User: A tryptophan sits among aliphatic and charged side chains at a mostly helical site on the head-tail connector protein from Tissierellales. What suits a minibinder here?

Target: MINLQETKEWLRVDYDEDDTQIQLLIDTAETYLRDSIDDFDIKLVNDKFKNKAKLVMLVLVTNWYDNREFTELNVDEKVRYTINSLIQQMKHGYYGDINE

Starting binder: SEEDISDDLADDTVERVMRLIRKIREGKVSPSEQLEIIKGVDDDNLILVLLLLILQARREKDPFIKRRFREVIAFLADNSSDSVRRIVKELQ

The two are predicted to dock like this:
């Protein structure tokens, strides 16, 4: 999935003091998707699903990291709504049969 | 085979987005480079790319770089489907 170094580049964090917290957010984002999407680990074999999941994880991590710093975004609810709609599409989406 | 080719071509979506962001900050993004992003991206991924660009624009403190992000967002949205344009407008 996404790694700590590319996530730090994304967040423009060039110091190491938040590494444990950022890694926790990465792990939390993956767990959130795994719990929200049917057959998540099976679907990860599909490259289109995996790429979409990585982009969703970056949005989740960015939103949580910024709010951890008390960032007030009136549009946070719209970001959450948009992401949740995409996750629901991913939950029910068909990404091929692994055995075929 | 196509599955082998697809696997080779499907990685680094995050790296592609990071490269675009870096070019926007450097002022090195041309209209043709922006159109190239659209050609390779379906609507769902385009919504995600535009959302990530919006988040970068919000986090940007330099007003000239922030304007560059907004210009790229507007250009990409104007060259997107009506559905993508509406979603992006609501996020801004």
């Amino acid at each position: 999935m996404i790694n700590l170094q590319e996530t730090k580049e994304w967040l423009r964090v060039d110091y190491d003091e938040d590494d444990t917290q950022i890694q926790l957010l990465i792990d939390t984002a993956e767990t959130y998707l795994r719990d929200s999407i049917d057959d998540f680990d099976i679907k990860l074999v599909n490259d289109k699903f995996k790429n979409k999941a990585k982009l969703v994880m970056l949005v989740l991590v960015t939103n949580w990291y910024d709010n951890r710093e008390f960032t007030e975004l009136n549009v946070d609810e719209k970001v959450r709504y948009t992401i949740n709609s995409l996750i629901q599409q991913m939950k029910h989406g068909y990404y091929g049969d692994i055995n075929e | 085979s196509e599955e082998d080719i697809s696997d080779d071509l499907a990685d680094d979506t995050v790296e592609r987005v990071m490269r675009l962001i870096r070019k926007i900050r450097e002022g090195k993004v041309s209209p043709s480079e922006q159109l190239e992003i659209i050609k390779g991206v379906d609507d769902d991924n385009l919504i995600l790319v535009l959302l990530l660009l919006i988040l970068q624009a919000r986090r940007e403190k330099d007003p000239f770089i922030k304007r560059r992000f907004r210009e790229v967002i507007a250009f990409l949205a104007d060259n997107s489907s009506d559905s993508v344009r509406r979603i992006v407008k609501e996020l801004q």

Model: All structures and outcomes here are computed, and none has been confirmed by experiment. Each mutant is compared with the baseline, the best design so far.

User: What does V14L/R59I/L91Y do?

Model: It is expected to hurt. In binder helix 3, Arg59 forms a salt bridge with target Asp66 and hydrogen-bonds to the target's Leu11 backbone; isoleucine can do neither. Leu14 in helix 1 only grazes the target, where valine rests against its Lys54 and Leu58. Tyr91 in helix 5 adds hydrogen bonds to target Thr82 and the backbone of Lys78 and Val79, apparently without compensating.

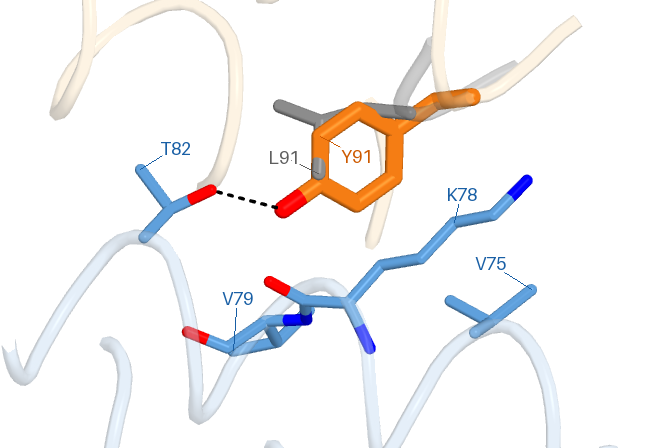
L91Y is shown with the old side chain gray, the new one orange, and target Val75, Lys78, Val79 and Thr82 blue. In every panel, a dashed line is a polar contact in that particular model; some don't hold up in repeat predictions, and the text doesn't count them.

User: And M18T/E60W?

Model: This pair is also expected to hurt. In binder helix 1, Thr18 trades methionine's packing against target Trp10 for a hydrogen bond. In a binder loop, Trp60 lies against target Arg12 but gives up glutamate's salt bridge to it. Either exchange could be responsible.

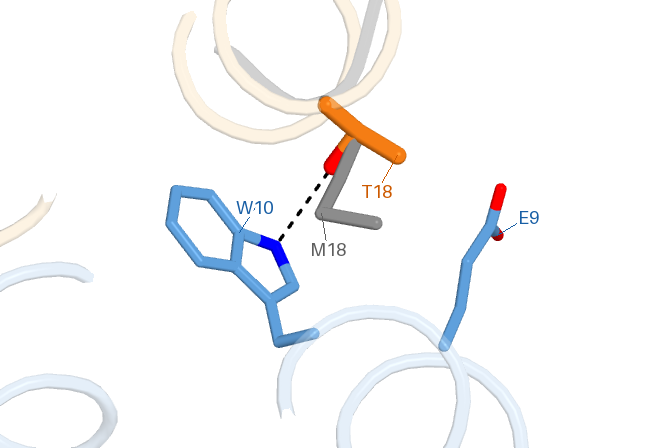
M18T is shown beside target Glu9 and Trp10.

User: What about D11T/L55T/E60K?

Model: It is expected to hurt badly. Binder Lys60 puts a positive charge near target Arg12, turning attraction into likely repulsion. Binder Thr55 still meets target Thr62, and Thr11, in a loop, gains a hydrogen bond to target Lys54. The charge reversal is a plausible cause, though it is not isolated.

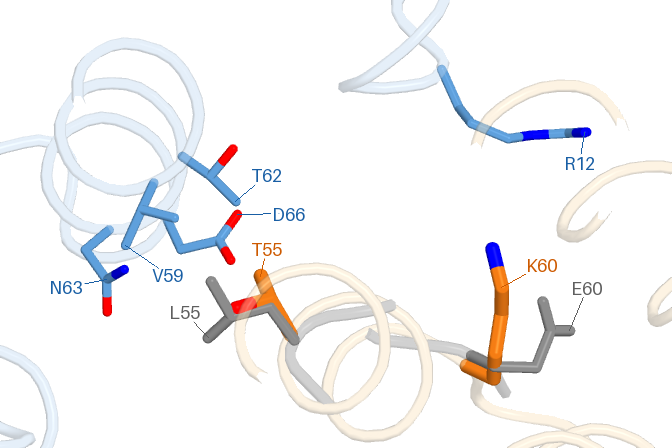
L55T and E60K appear with target Arg12, Val59 and Thr62.

User: How does T13A fare?

Model: This edit is expected to help, and it joins the baseline. Ala13 in binder helix 1 keeps threonine's contacts with target Asn51 and Leu55, while the backbones of binder Ala13 and Asp11 gain hydrogen bonds to that asparagine. The smaller side chain may let the main chain settle closer.

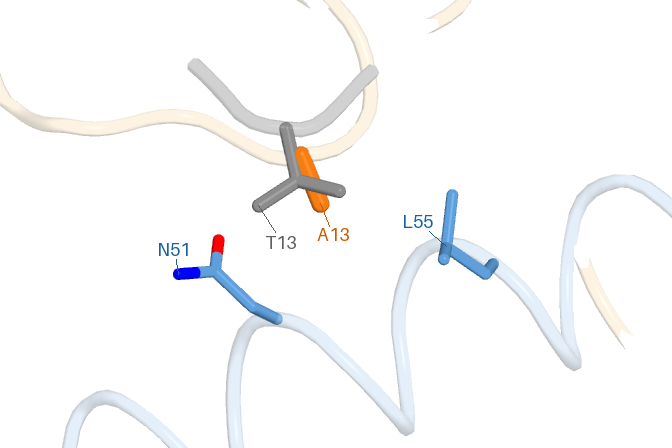
T13A is shown with target Asn51 and Leu55.

User: What happens with M18L/N45R/L48Y?

Model: Together they are expected to hurt considerably. Tyr48 in binder helix 3 occupies leucine's hydrophobic patch of target Leu55, Val56 and Leu86 and also reaches Lys52. The backbone hydrogen bonds to target Asn51 disappear, suggesting that the larger ring displaces the binder. Binder Arg45, like the asparagine before it, only skims the target, while Leu18 adds contact with target Glu6.

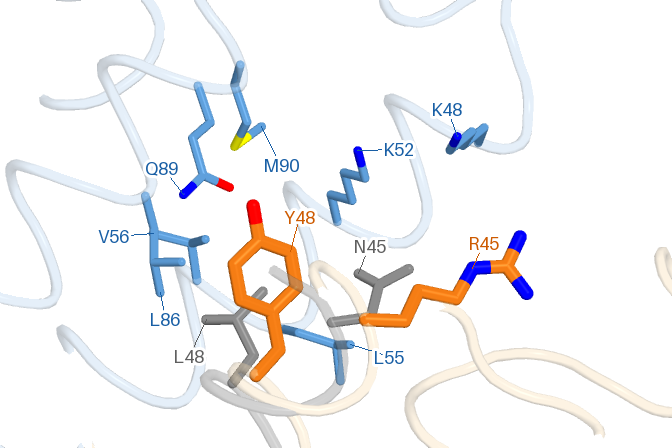
L48Y and N45R appear with target Lys48, Lys52, Leu55, Val56 and Leu86.

User: And M18L/I87E?

Model: The pair is expected to help, so both edits carry forward. Binder Leu18 keeps methionine's contacts with target Glu9 and Trp10 and adds Glu6. In helix 5, Glu87 hydrogen-bonds to target Thr82, whose hydroxyl isoleucine cannot engage. Neither edit can take sole credit, but Leu18 now looks an unlikely cause of the previous setback.

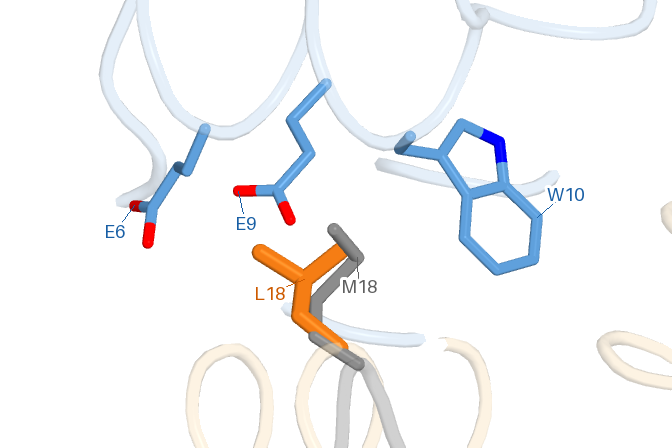
M18L is shown beside target Glu6, Glu9 and Trp10.

User: What does R25A/L48K/L52M do?

Model: It is expected to hurt severely. Binder Lys48 abandons the hydrophobic patch, probably because burying a charge is costly. Met52 in helix 3 retains target Trp10 and Leu55 but loses Leu58 and Val59. Ala25 in helix 1 removes a positive charge near target Arg12, yet any relief seems outweighed.

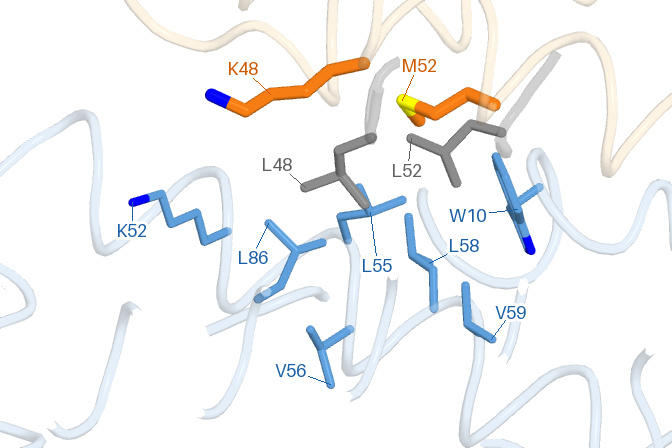
L48K and L52M appear with target Trp10, Leu55, Val56, Leu58, Val59 and Leu86.

User: How about R22M/L52W/L55M?

Model: This mutant is expected to hurt greatly. The prediction cannot place the binder reliably, so its new contacts are unknown. In the baseline, binder Arg22 pairs with target Glu9, while binder Leu52 and Leu55 cover the surface around target Val59. Losing the salt bridge or crowding that surface with tryptophan are possible explanations.

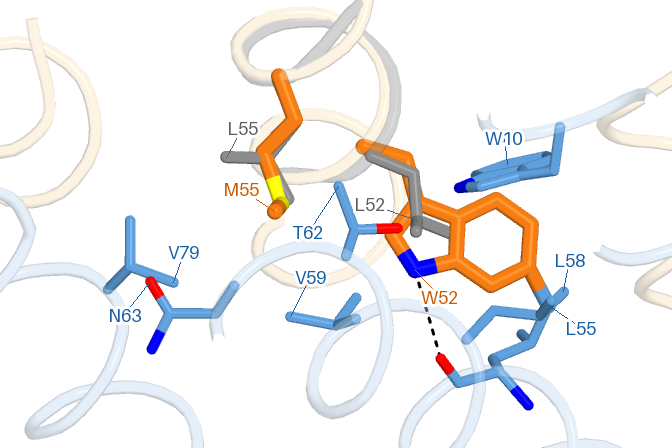
L52W and L55M appear with target Trp10, Leu58, Val59 and Thr62.

User: And L18T/R58L/R59Y?

Model: These edits are expected to hurt a great deal. Binder Tyr59 reaches target Asn67, Phe70 and Glu72 but surrenders arginine's bonds to Asp66 and the Leu11 backbone. Its neighbour Leu58 exchanges a salt bridge with target Asp76 for packing against Glu72 and Val75. Binder Thr18 retains only target Trp10. The added contacts seem a poor substitute for those lost.

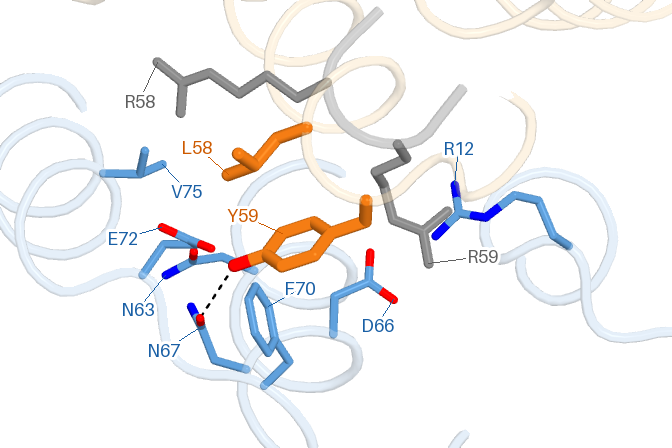
R59Y and R58L appear with target Asp66, Asn67, Phe70, Glu72 and Val75.

User: What comes of I21V/V29L/E90W?

Model: The combination is expected to help and becomes the baseline. Trp90 in binder helix 5 keeps the backbone hydrogen bond to target Lys78 and adds packing against Lys78 and Tyr81. An indole suits both a lysine's hydrocarbon stem and an aromatic ring. Binder Val21 still touches target Trp10, and loop position 29 has no lasting contact either way, so Trp90 is the likeliest contributor, though unproven.

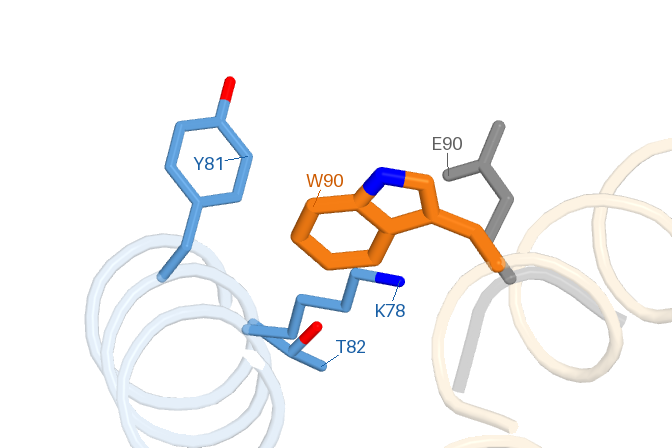
E90W is shown with target Lys78, Tyr81 and Thr82.

User: What about L18R/N45Y/Q56V?

Model: Little change is expected, and the baseline stays. Binder Arg18 gains a salt bridge with target Glu9 but leaves Glu6, and binder Tyr45 settles against target Lys52 and Leu55. Val56 in helix 3 loses glutamine's hydrogen bond to the target's Trp10 backbone. Gains and losses may cancel.

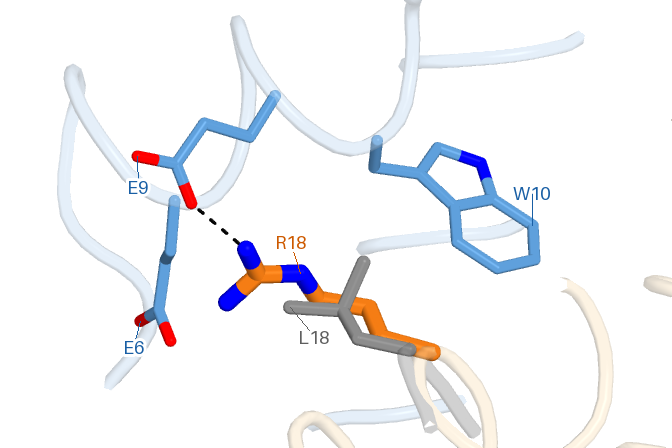
L18R is shown beside target Glu6, Glu9 and Trp10.

User: And V49I?

Model: It is expected to make no real difference. Val49 in binder helix 3 only brushes target Leu55, and isoleucine finds no consistent partner, so the extra carbon seems to add nothing. Valine stays.

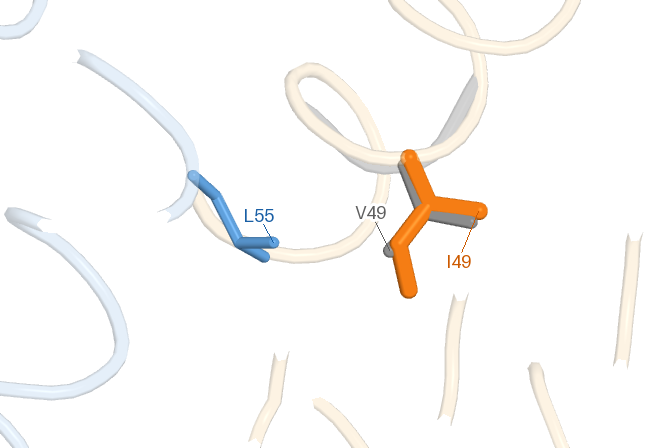
V49I is shown with target Leu55.

User: How does A10E fare?

Model: The expected effect is neutral, so it is not kept. Neither alanine nor glutamate at this binder loop position holds a contact with the target, which probably leaves the new charge in solvent.

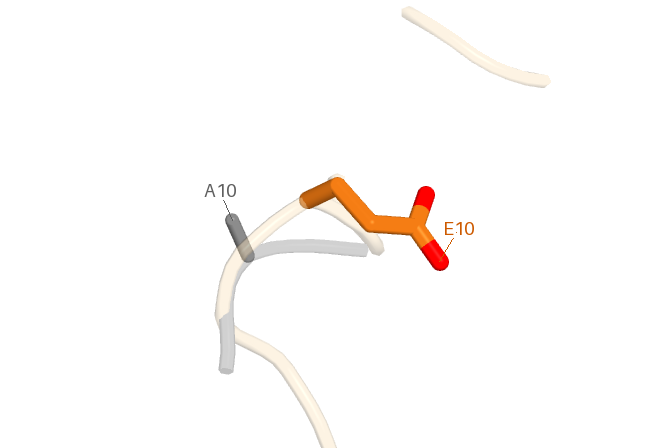
A10E is shown with no target residue near enough to draw.

User: What does L55Q do?

Model: It is expected neither to help nor to hurt, and leucine remains. Binder Gln55 preserves the contacts with target Val59 and Thr62 and adds a hydrogen bond to the Val59 backbone. That bond may merely repay the cost of stripping water from the amide.

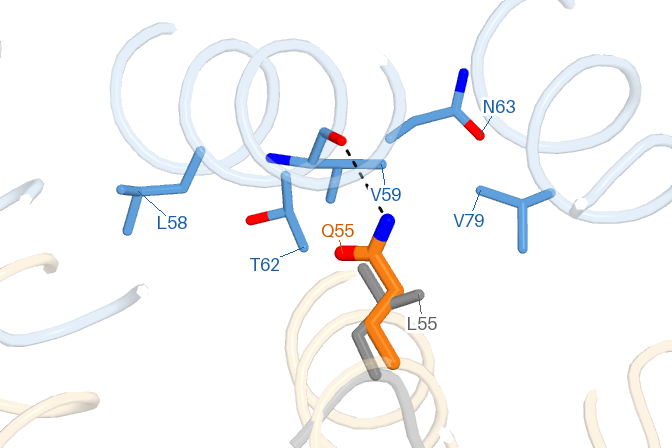
L55Q appears with target Leu58, Val59, Thr62 and Asn63.

User: And D4E/S83R?

Model: They are expected to leave things much as they are, and neither is kept. Binder loop position 4 has no stable target contact with either acid. Arg83 in helix 5 reaches farther than serine but only grazes target Leu86 and Gln89, probably too lightly to matter.

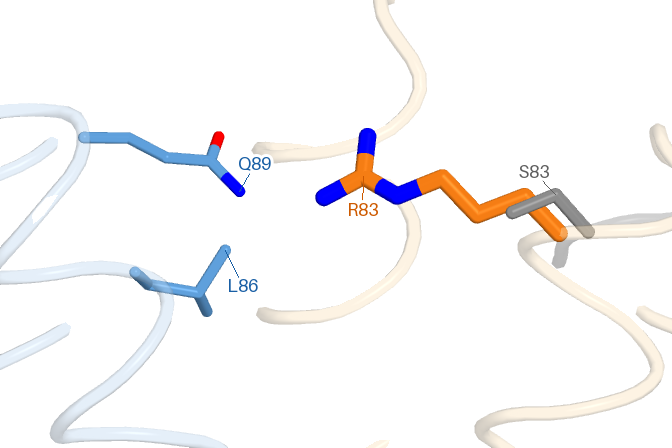
S83R is shown with target Leu86 and Gln89.

User: What about A13D/L48M?

Model: This pair is expected to hurt. Binder Asp13 still touches target Asn51 and Leu55, but loses the backbone hydrogen bond to Asn51 and brings a charge beside the leucine. Binder Met48 retains target Leu55, Val56 and Leu86, so its contacts reveal no penalty, although its flexibility could carry one.

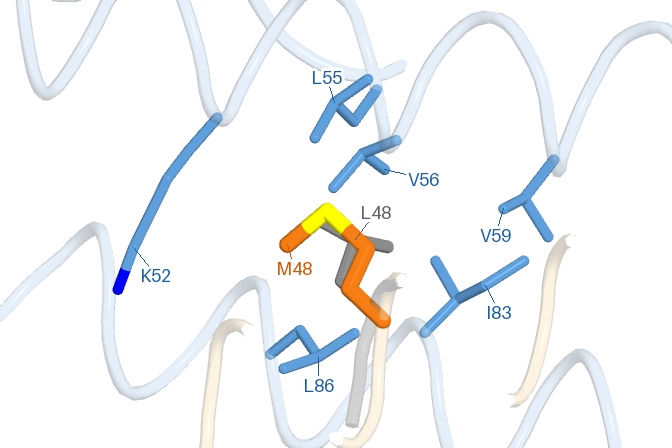
L48M appears with target Leu55, Val56 and Leu86.

User: Which design is best overall?

Model: The one carrying T13A/M18L/I21V/V29L/I87E/E90W. It is predicted to be far better than the start, with a confidently modelled interface.

Final binder: SEEDISDDLADDAVERVLRLVRKIREGKLSPSEQLEIIKGVDDDNLILVLLLLILQARREKDPFIKRRFREVIAFLADNSSDSVRREVKWLQ

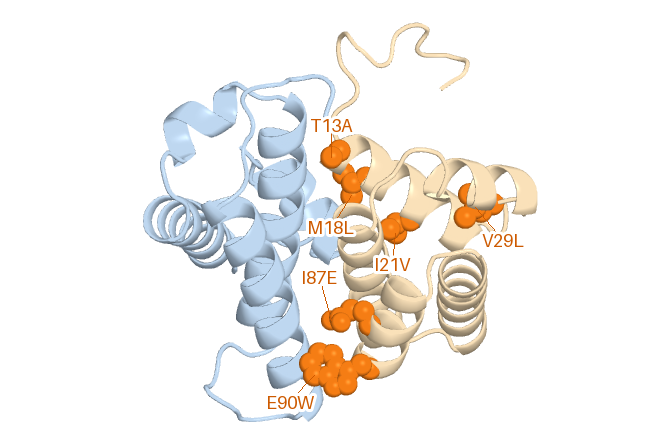
The final complex shows the target pale blue, the binder pale orange, and side chains that differ from the start as orange spheres.

User: What does this target want from a binder?

Model: The predictions favor an aliphatic core, with binder Leu48 and Leu52 covering target Leu55, Val56, Leu58, Val59 and Leu86, and binder Leu18, Val21 and Leu52 gathered around target Trp10. They also favor a small residue at binder position 13, where alanine is the only gain isolated by a single edit.

Around that core, the favored design has matched partners: binder Arg59 with target Asp66 and the Leu11 backbone, Arg22 with target Glu9, Glu87 with target Thr82, and aromatic Trp90 with target Lys78 and Tyr81. Binder positions 10, 49 and 55 tolerate glutamate, isoleucine and glutamine, respectively.

The warnings all come from combined edits, so they are less certain. In the binder, the predictions disfavor replacing Leu48 or Leu52, especially with charge or bulk, removing Arg59, putting aspartate at 13 or threonine at 18, and swapping Glu60 for lysine or tryptophan near target Arg12. An extra hydrogen bond alone does not promise better predicted binding.